Mutational analysis of a minibinder against a manganese transport regulator

The target was the manganese transport regulator from Bacillota.

Target sequence: MPTPSMEDYLERIYTLIQEKGYARVSDIAEALEVQPSSVTKMIQKLDKDEYLIYEKYRGLILTPKGENIGKKLVDRHTLLEEFLRMIGIEDEKLIYQDVEGIEHHLSWESIDAIQRLVMYLKQDKEFIDKFNELKKALDDQDLV

Starting binder sequence: SRAELRRIFKRLIDNGQLDLSDEEGERLFRREAGDDDELYEDFKRFFRVFKRIVRAYREAGDEEELQRALRRFLRVFFDN

Computed backbone of the complex, before any changes:
């Protein structure tokens, strides 16, 4: 199982490859705001664990293992953002921060359960509207 | 030449002809690199990665994704 740091790398690498067709050490370093030497060390670890194939100075390719988990991690992030929006969180920066803070600590069983809940709630806009009216009522009681 | 090697491998990928032997590869790489030993070693590194990609995707049983991965690898290796 990849560690939280490894997950951040695989998620970003997957995203870069989907967006640009490739992921270079410099692109990854810029995106994660880390030094290129740190990126190289992590990429070598991911290569050793067969999540990707890396040739120094020539680039990297995700293996099927790396692509599968990279896609799952992107989908997890997207799902959690959608969940927070559905329950009334409107600030996109806060949504991103909160998802980044929790996503590595939820079991896949919990993620699957959240996905089922999100799917159900999408079918029932009236329920979501009533749910968010409760938030407004509670916020009006809290004057701090 | 570098450009000719790229064209040859693009054709091999498109035709599904991925079983080039190590010996066949070395002759091709020497031919296309000429006297440039650094280029020859670069082509050998290319082929090592090529074979790793083929093995990984064949083990997964995903032939269509294999061709896409190899085409992406060609771009990564030869354009950057």
């Amino acid at each position: 199982m990849p560690t939280p740091s490894m997950e951040d790398y695989l998620e970003r690498i997957y995203t870069l490859i989907q967006e640009k067709g490739y992921a270079r050490v410099s692109d990854i370093a810029e995106a994660l705001e880390v030094q290129p030497s740190s990126v190289t060390k992590m990429i070598q670890k991911l290569d050793k664990d067969e999540y990707l194939i890396y040739e120094k100075y020539r680039g990297l390719i995700l293996t099927p293992k790396g692509e599968n988990i990279g896609k799952k991690l992107v989908d997890r992030h997207t799902l959690l953002e959608e969940f927070l929006r559905m329950i009334g969180i409107e600030d996109e920066k806060l949504i991103y921060q909160d998802v980044e803070g929790i996503e590595h600590h939820l079991s896949w069983e919990s993620i699957d359960a959240i996905q089922r809940l999100v799917m159900y709630l999408k079918q029932d806009k009236e329920f979501i509207d009533k749910f968010n009216e409760l938030k407004k009522a509670l916020d009006d009681q809290d004057l701090v | 030449s570098r450009a000719e090697l790229r064209r040859i491998f693009k054709r091999l990928i498109d035709n599904g002809q991925l079983d080039l032997s190590d010996e066949e590869g070395e002759r091709l790489f020497r031919r296309e690199a000429g006297d440039d030993d650094e280029l020859y070693e670069d082509f050998k590194r290319f082929f090592r990665v090529f074979k790793r990609i083929v093995r990984a995707y064949r083990e997964a049983g995903d032939e269509e994704e294999l061709q896409r991965a190899l085409r992406r690898f060609l771009r990564v290796f030869f354009d950057n």

Every structure and every judgement of binding below came from computation, not from experiment.

Trial 1 introduced Y57→Q + F77→L into the starting binder. Y57 had hydrogen-bonded to the backbone of target L62 and lain against target T63 and P64, while F77 had touched target R58. The pair was predicted to destabilize binding, and the starting design remained the incumbent. The variant could not be placed reliably on the target. Loss of aromatic surface was a plausible cause, although the two mutations could not be separated.

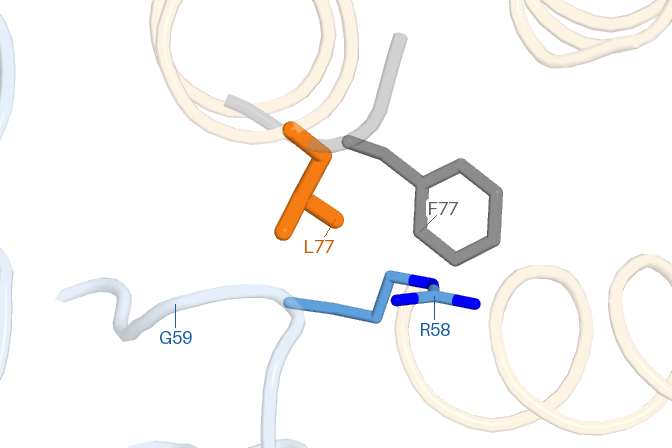
F77→L near target R58 and G59, overlaid on the incumbent's pose, with the old side chain gray, the new one orange and target residues blue. The close-ups each come from a single predicted structure, whose polar contacts are dashed; the discussion ignores those that don't recur across predictions.

Trial 2 tested V49→Q + R52→W in binder helix 3. V49 had rested against target E55, and R52 had formed a salt bridge with target D47 while contacting target I53. In predicted binding, the advantage went to the incumbent. No dependable binding mode emerged, but tryptophan cannot supply the positive charge that had paired with target D47, which may have contributed.

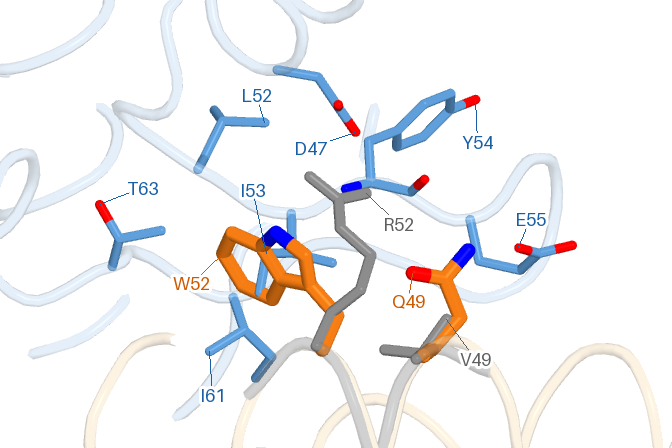
V49→Q + R52→W, overlaid on the incumbent's pose, near target D47, I53 and E55.

Trial 3 combined R52→L + Y57→H, changing the binder residues that had bonded to target D47 and to the backbone of target L62. These mutations yielded a looser predicted binder and were dropped. The position of the variant was uncertain. Leucine has no charge, and the shorter histidine might not have reached the backbone as tyrosine had.

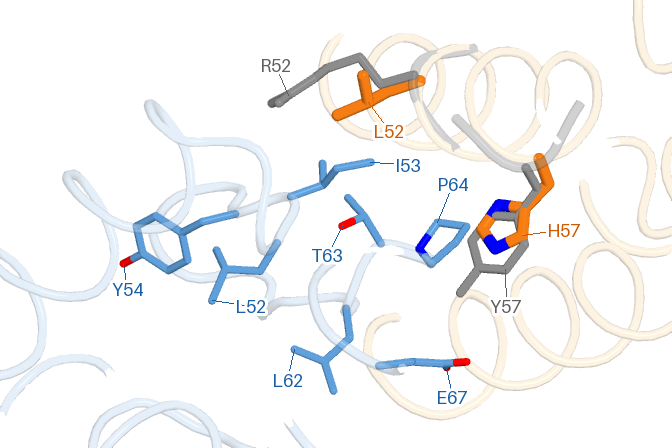
R52→L + Y57→H, overlaid on the incumbent's pose, near target I53, L62, T63 and P64.

Trial 4 made A60→F + R75→F. A60 had touched target P64, whereas R75, in helix 4, had had no consistent partner. With these mutations, predicted affinity rose sharply, and the variant became the incumbent. F60 stayed against target P64, and F75 settled on target G21 and Y22. Elsewhere, binder F46, V76 and F77 gained contacts with target R58, I61 and G59, respectively, while binder F73 left target I61. A flat ring suits the exposed backbone of a glycine and an adjacent tyrosine, so F75 offered a likely explanation, though its effect was not isolated.

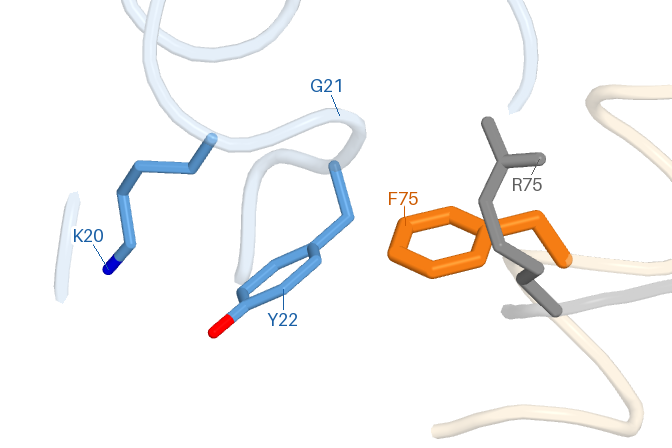
R75→F beside target K20, G21 and Y22.

Trial 5 applied I53→R + F75→Y to the new incumbent. Binder I53 had nestled against target I53 and I61, and F75 against target G21 and Y22. The computed verdict was strongly destabilizing for binding, and the variant was discarded. No trustworthy complex was obtained. Placing a charge against two isoleucines seemed the likelier problem, but a cost from the tyrosine hydroxyl could not be excluded.

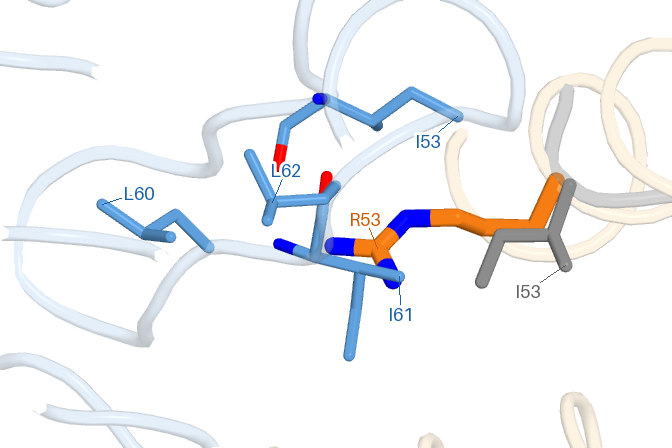
Binder I53→R, overlaid on the incumbent's pose, near target I53, L60, I61 and L62.

Trial 6 examined R48→M + F60→V. R48 had only grazed target E55, and F60 had covered target P64. Predicted binding was a tie, so the incumbent stood. M48 found no regular partner, V60 still reached target P64, and binder V49 lost its contact with target E55. A smaller nonpolar side chain therefore appeared adequate at binder position 60.

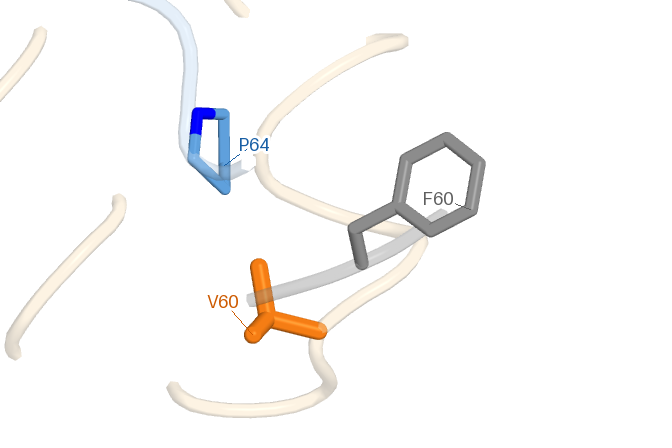
F60→V beside target P64.

Trial 7 paired R52→M + N80→L. R52 had engaged target D47 and I53, and the C-terminal N80 had lain against target Y22. The result was a much looser predicted binder, which was not kept. M52 still touched target I53 and L80 still touched target Y22, but the salt bridge was gone. Binder I53, A56 and F75 also lost contact with target I61, T63 and G21, respectively, suggesting that the bridge might help seat the wider interface.

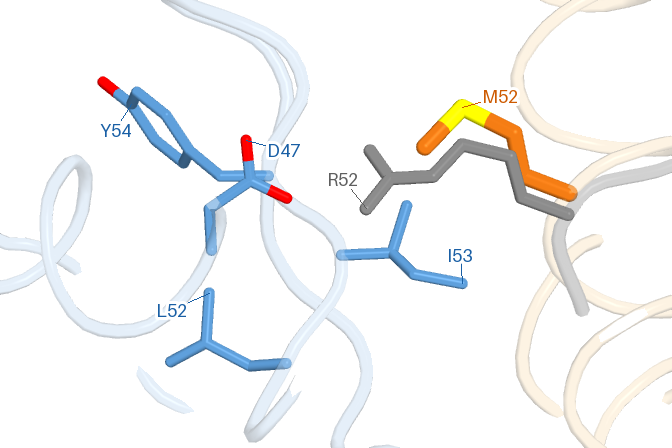
Binder R52→M near target D47, L52, I53 and Y54.

Trial 8 introduced F46→D + N80→Q. F46 had leaned on target R58, and N80 on target Y22. Predicted affinity rose, and both mutations joined F60 and F75 in the incumbent. D46 formed a salt bridge with target R58, while Q80 kept the contact with target Y22 and added a hydrogen bond to target R24. Binder R2 also met target R58, although binder F77 left target G59 and I61. The complementary charge of aspartate, the longer reach of glutamine, or both could have accounted for the gain.

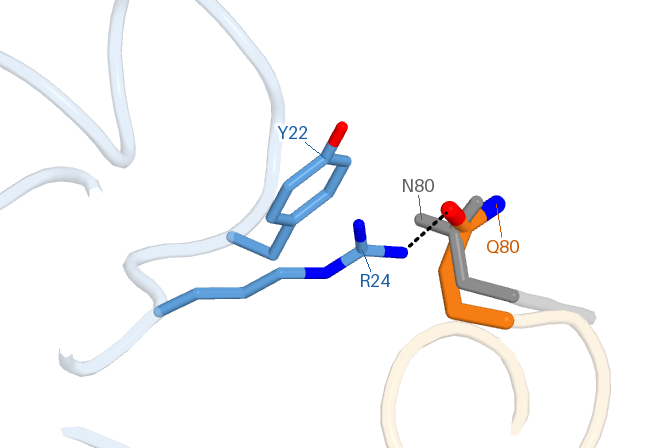
N80→Q beside target Y22 and R24.

Trial 9 tested I53→Q + F77→N on this incumbent. Binder I53 had contacted target I53 and I61, and F77 had lain along target E55 and R58. The change was modelled as strongly destabilizing for binding and was rejected. The variant had no well-defined placement. Both mutations exchanged hydrophobic side chains for amides, which are costly to withdraw from water and probably fitted these surfaces poorly.

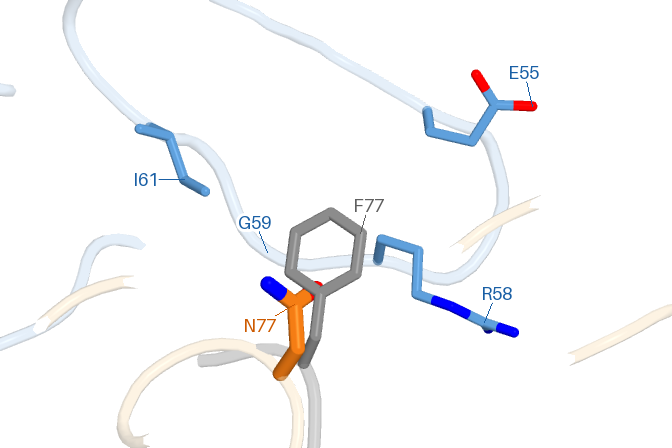
F77→N near target E55, R58, G59 and I61.

Trial 10 made I53→A + F60→D. Binder I53 had sat against target I53 and I61, and F60 against target P64. The predicted advantage lay heavily with the incumbent. New contacts could not be assigned with confidence. Alanine may have left a gap beside the target isoleucines, and aspartate may have been a poor match for the nonpolar proline ring.

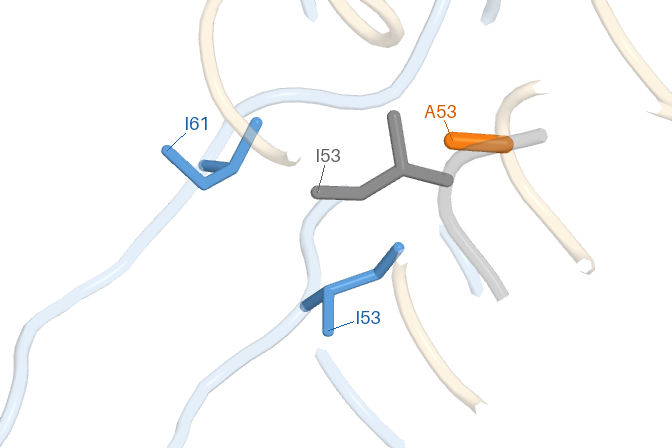
Binder I53→A, overlaid on the incumbent's pose, near target I53 and I61.

Trial 11 combined R2→Q + V49→K. R2, in helix 1, had touched target R58 despite their like charges, and V49 had contacted target I53 and E55. The mutations yielded a binder predicted to be equivalent to the incumbent, which was retained. Q2 hydrogen-bonded to target R58. K49 preserved the valine's contacts and added a salt bridge with target E55 and a hydrogen bond to the backbone of target Y54. Among other shifts, binder D42 lost its bridge to target R58. The added polar bonds brought no evident benefit, perhaps because they merely replaced bonds to water.

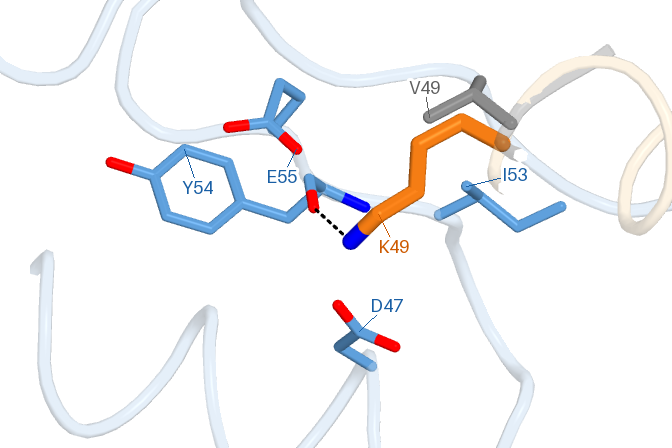
V49→K near target D47, I53, Y54 and E55.

Trial 12 examined R68→H + F77→A in helix 4. R68 had made no lasting contact, whereas F77 had rested on target E55 and R58. With these mutations, predicted affinity fell, and neither was kept. H68 likewise had no partner, A77 scarcely reached target R58, and binder R45 and V49 lost contact with target E55 and I53, respectively. Removal of the phenyl ring was thus the more probable cause.

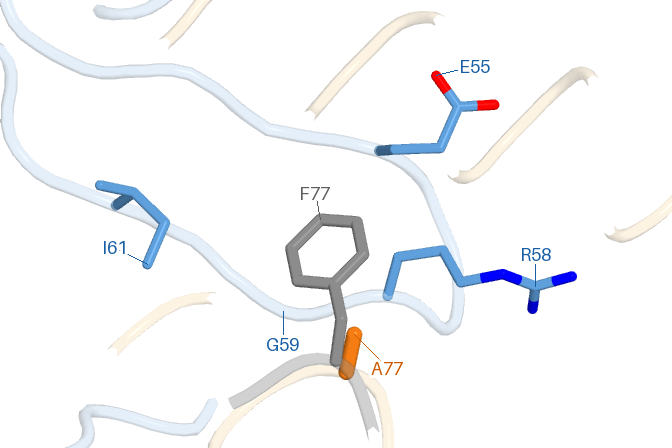
F77→A near target E55, R58, G59 and I61.

Trial 13 introduced R2→Y + V76→I. R2 had adjoined target R58, and V76 had contacted target G59 and I61. The predicted effect on binding was neutral, leaving the incumbent in place. Y2 lay against target R58, and I76 touched target Y22 and I61. Binder R72 gained a hydrogen bond to target Q18, while binder D42 again lost its salt bridge. Position 76 seemed to accept a slightly larger branched side chain by trading one contact for another.

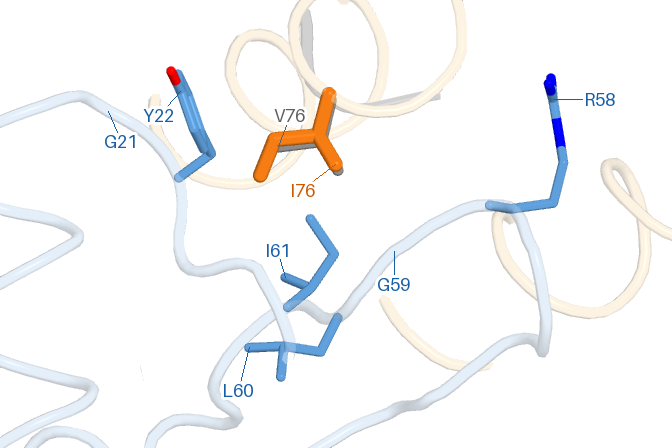
V76→I near target Y22, G59 and I61.

Trial 14 tested D42→Q + R52→V. Both original residues had formed salt bridges, D42 with target R58 and R52 with target D47. The binding prediction favored the incumbent by a wide margin. Q42 only brushed target R58, V52 kept just the contact with target I53, and binder I53 parted from target I53. Because the D42 bridge had disappeared without a net penalty in trials 11 and 13, suspicion fell mainly on the loss of R52.

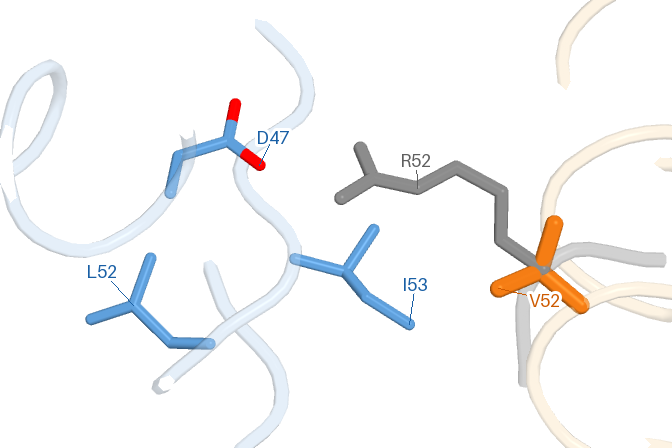
Binder R52→V near target D47, L52 and I53.

Trial 15 made A56→G + R72→K. A56 had touched target T63, and R72 had stretched across target I17 and I61 while pairing with target E67. This gave a far looser predicted binder, which was set aside. K72 kept the salt bridge but neither nonpolar contact, G56 barely reached target P64, and binder I53 lost both target I53 and I61. Charge alone may have been insufficient at position 72, or glycine may have weakened helix 3.

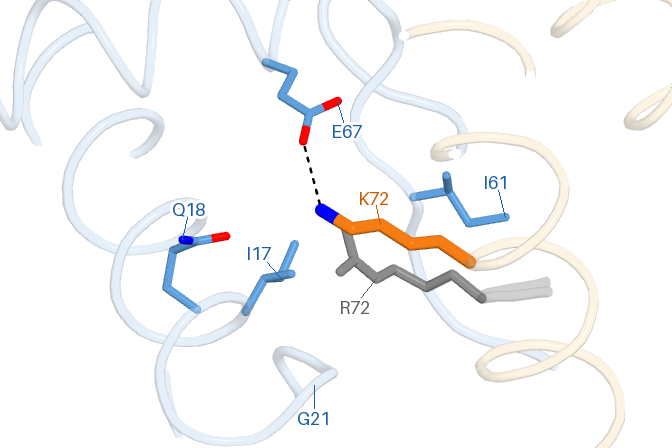
R72→K near target I17, I61 and E67.

Trial 16 paired R45→H + R52→L. R45 had contacted target E55 close to the like charge of target R58, and R52 had engaged target D47 and I53. Modelled affinity fell steeply, and the incumbent was unchanged. H45 made only marginal contact with target E55, and binder L52 touched target I53 without a salt bridge. Binder V49, I53 and A56 also lost contacts. Any relief of repulsion at position 45 was apparently outweighed, probably by removal of R52.

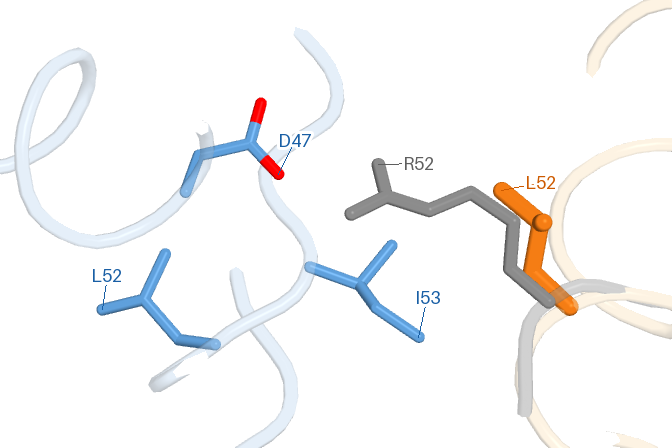
Binder R52→L near target D47, L52 and I53.

Trial 17 combined R52→V + Q80→F. R52 had bridged to target D47, and Q80 had touched target Y22 and hydrogen-bonded to target R24. The computed verdict was strongly destabilizing for binding, so the incumbent stayed. V52 contacted target I53, and F80 lay against target Y22 and R24, but both polar bonds were absent and binder I53 lost its two isoleucine partners. Nonpolar contact seemed unable to substitute for at least one of these bonds.

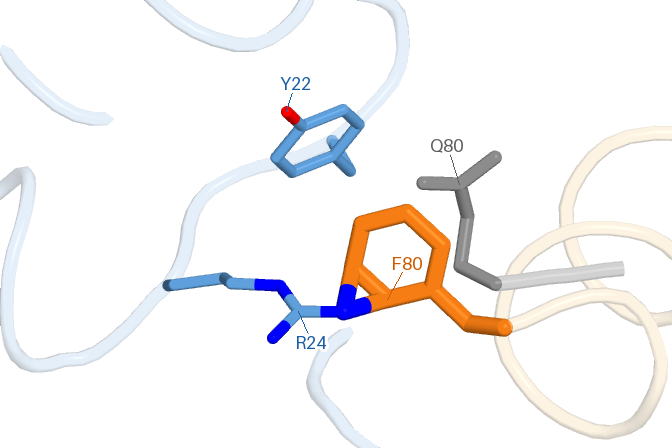
Q80→F beside target Y22 and R24.

Trial 18 examined R48→A + A56→L. In the incumbent, R48 had formed a salt bridge with target E55, and A56 had touched target T63. Predicted binding was level with the incumbent, and the mutations were not adopted. A48 had no stable partner, L56 maintained the contact with target T63, and binder R45 and I53 lost contact with target E55 and I53, respectively. As in trial 6, R48 appeared dispensable, and position 56 seemed to have room for a larger residue.

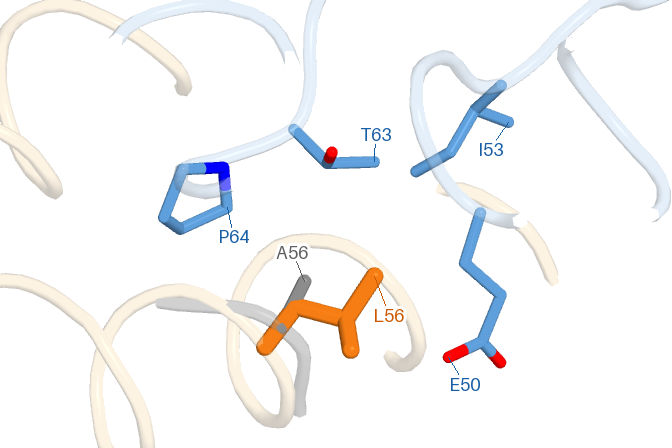
A56→L near target E50, I53, T63 and P64.

The best design overall came from trial 8 and carried F46→D + A60→F + R75→F + N80→Q. It was predicted to bind far better than the starting design, and its interface was modelled with confidence.

Final binder sequence: SRAELRRIFKRLIDNGQLDLSDEEGERLFRREAGDDDELYEDFKRDFRVFKRIVRAYREFGDEEELQRALRRFLFVFFDQ

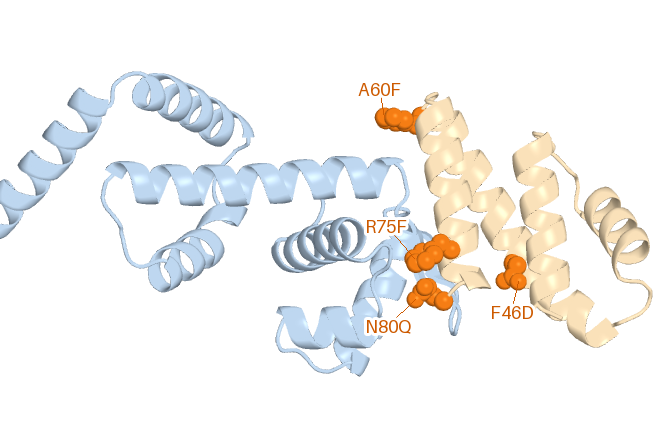
The final complex, with the target pale blue, the binder pale orange and the side chains that differ from the start as orange spheres.

For this target, the predictions favored a nonpolar core on binder helices 3 and 4, bordered by specific polar bonds, although paired mutations made each assignment an inference. The core called for branched hydrophobic residues at binder positions 53 and 76 against target I61, with position 53 also meeting target I53. Around them, the preferred binder had phenylalanine at 75 over target G21 and Y22, phenylalanine at 77 along target E55 and R58, tyrosine at 57 bonded to the backbone of target L62, and a nonpolar residue at 60 on target P64. Among the polar residues, binder R52 opposite target D47 had the strongest support, since every variant lacking it was predicted to bind less well. Also favored were arginine at 72, spanning target I17, I61 and E67, and the combination of aspartate at 46 for target R58 with glutamine at 80 for target R24.

Binder positions 2, 48, 49, 56, 60 and 76 tolerated some substitutions without further predicted gain. The predictions argued against uncharged replacements for R52, polar or very small residues at 53 and 77, and trimming the aromatic side chains at 57 and 77. Aspartate at 60, glycine at 56 and lysine at 72 each appeared only in a strongly disfavored pair and warranted caution.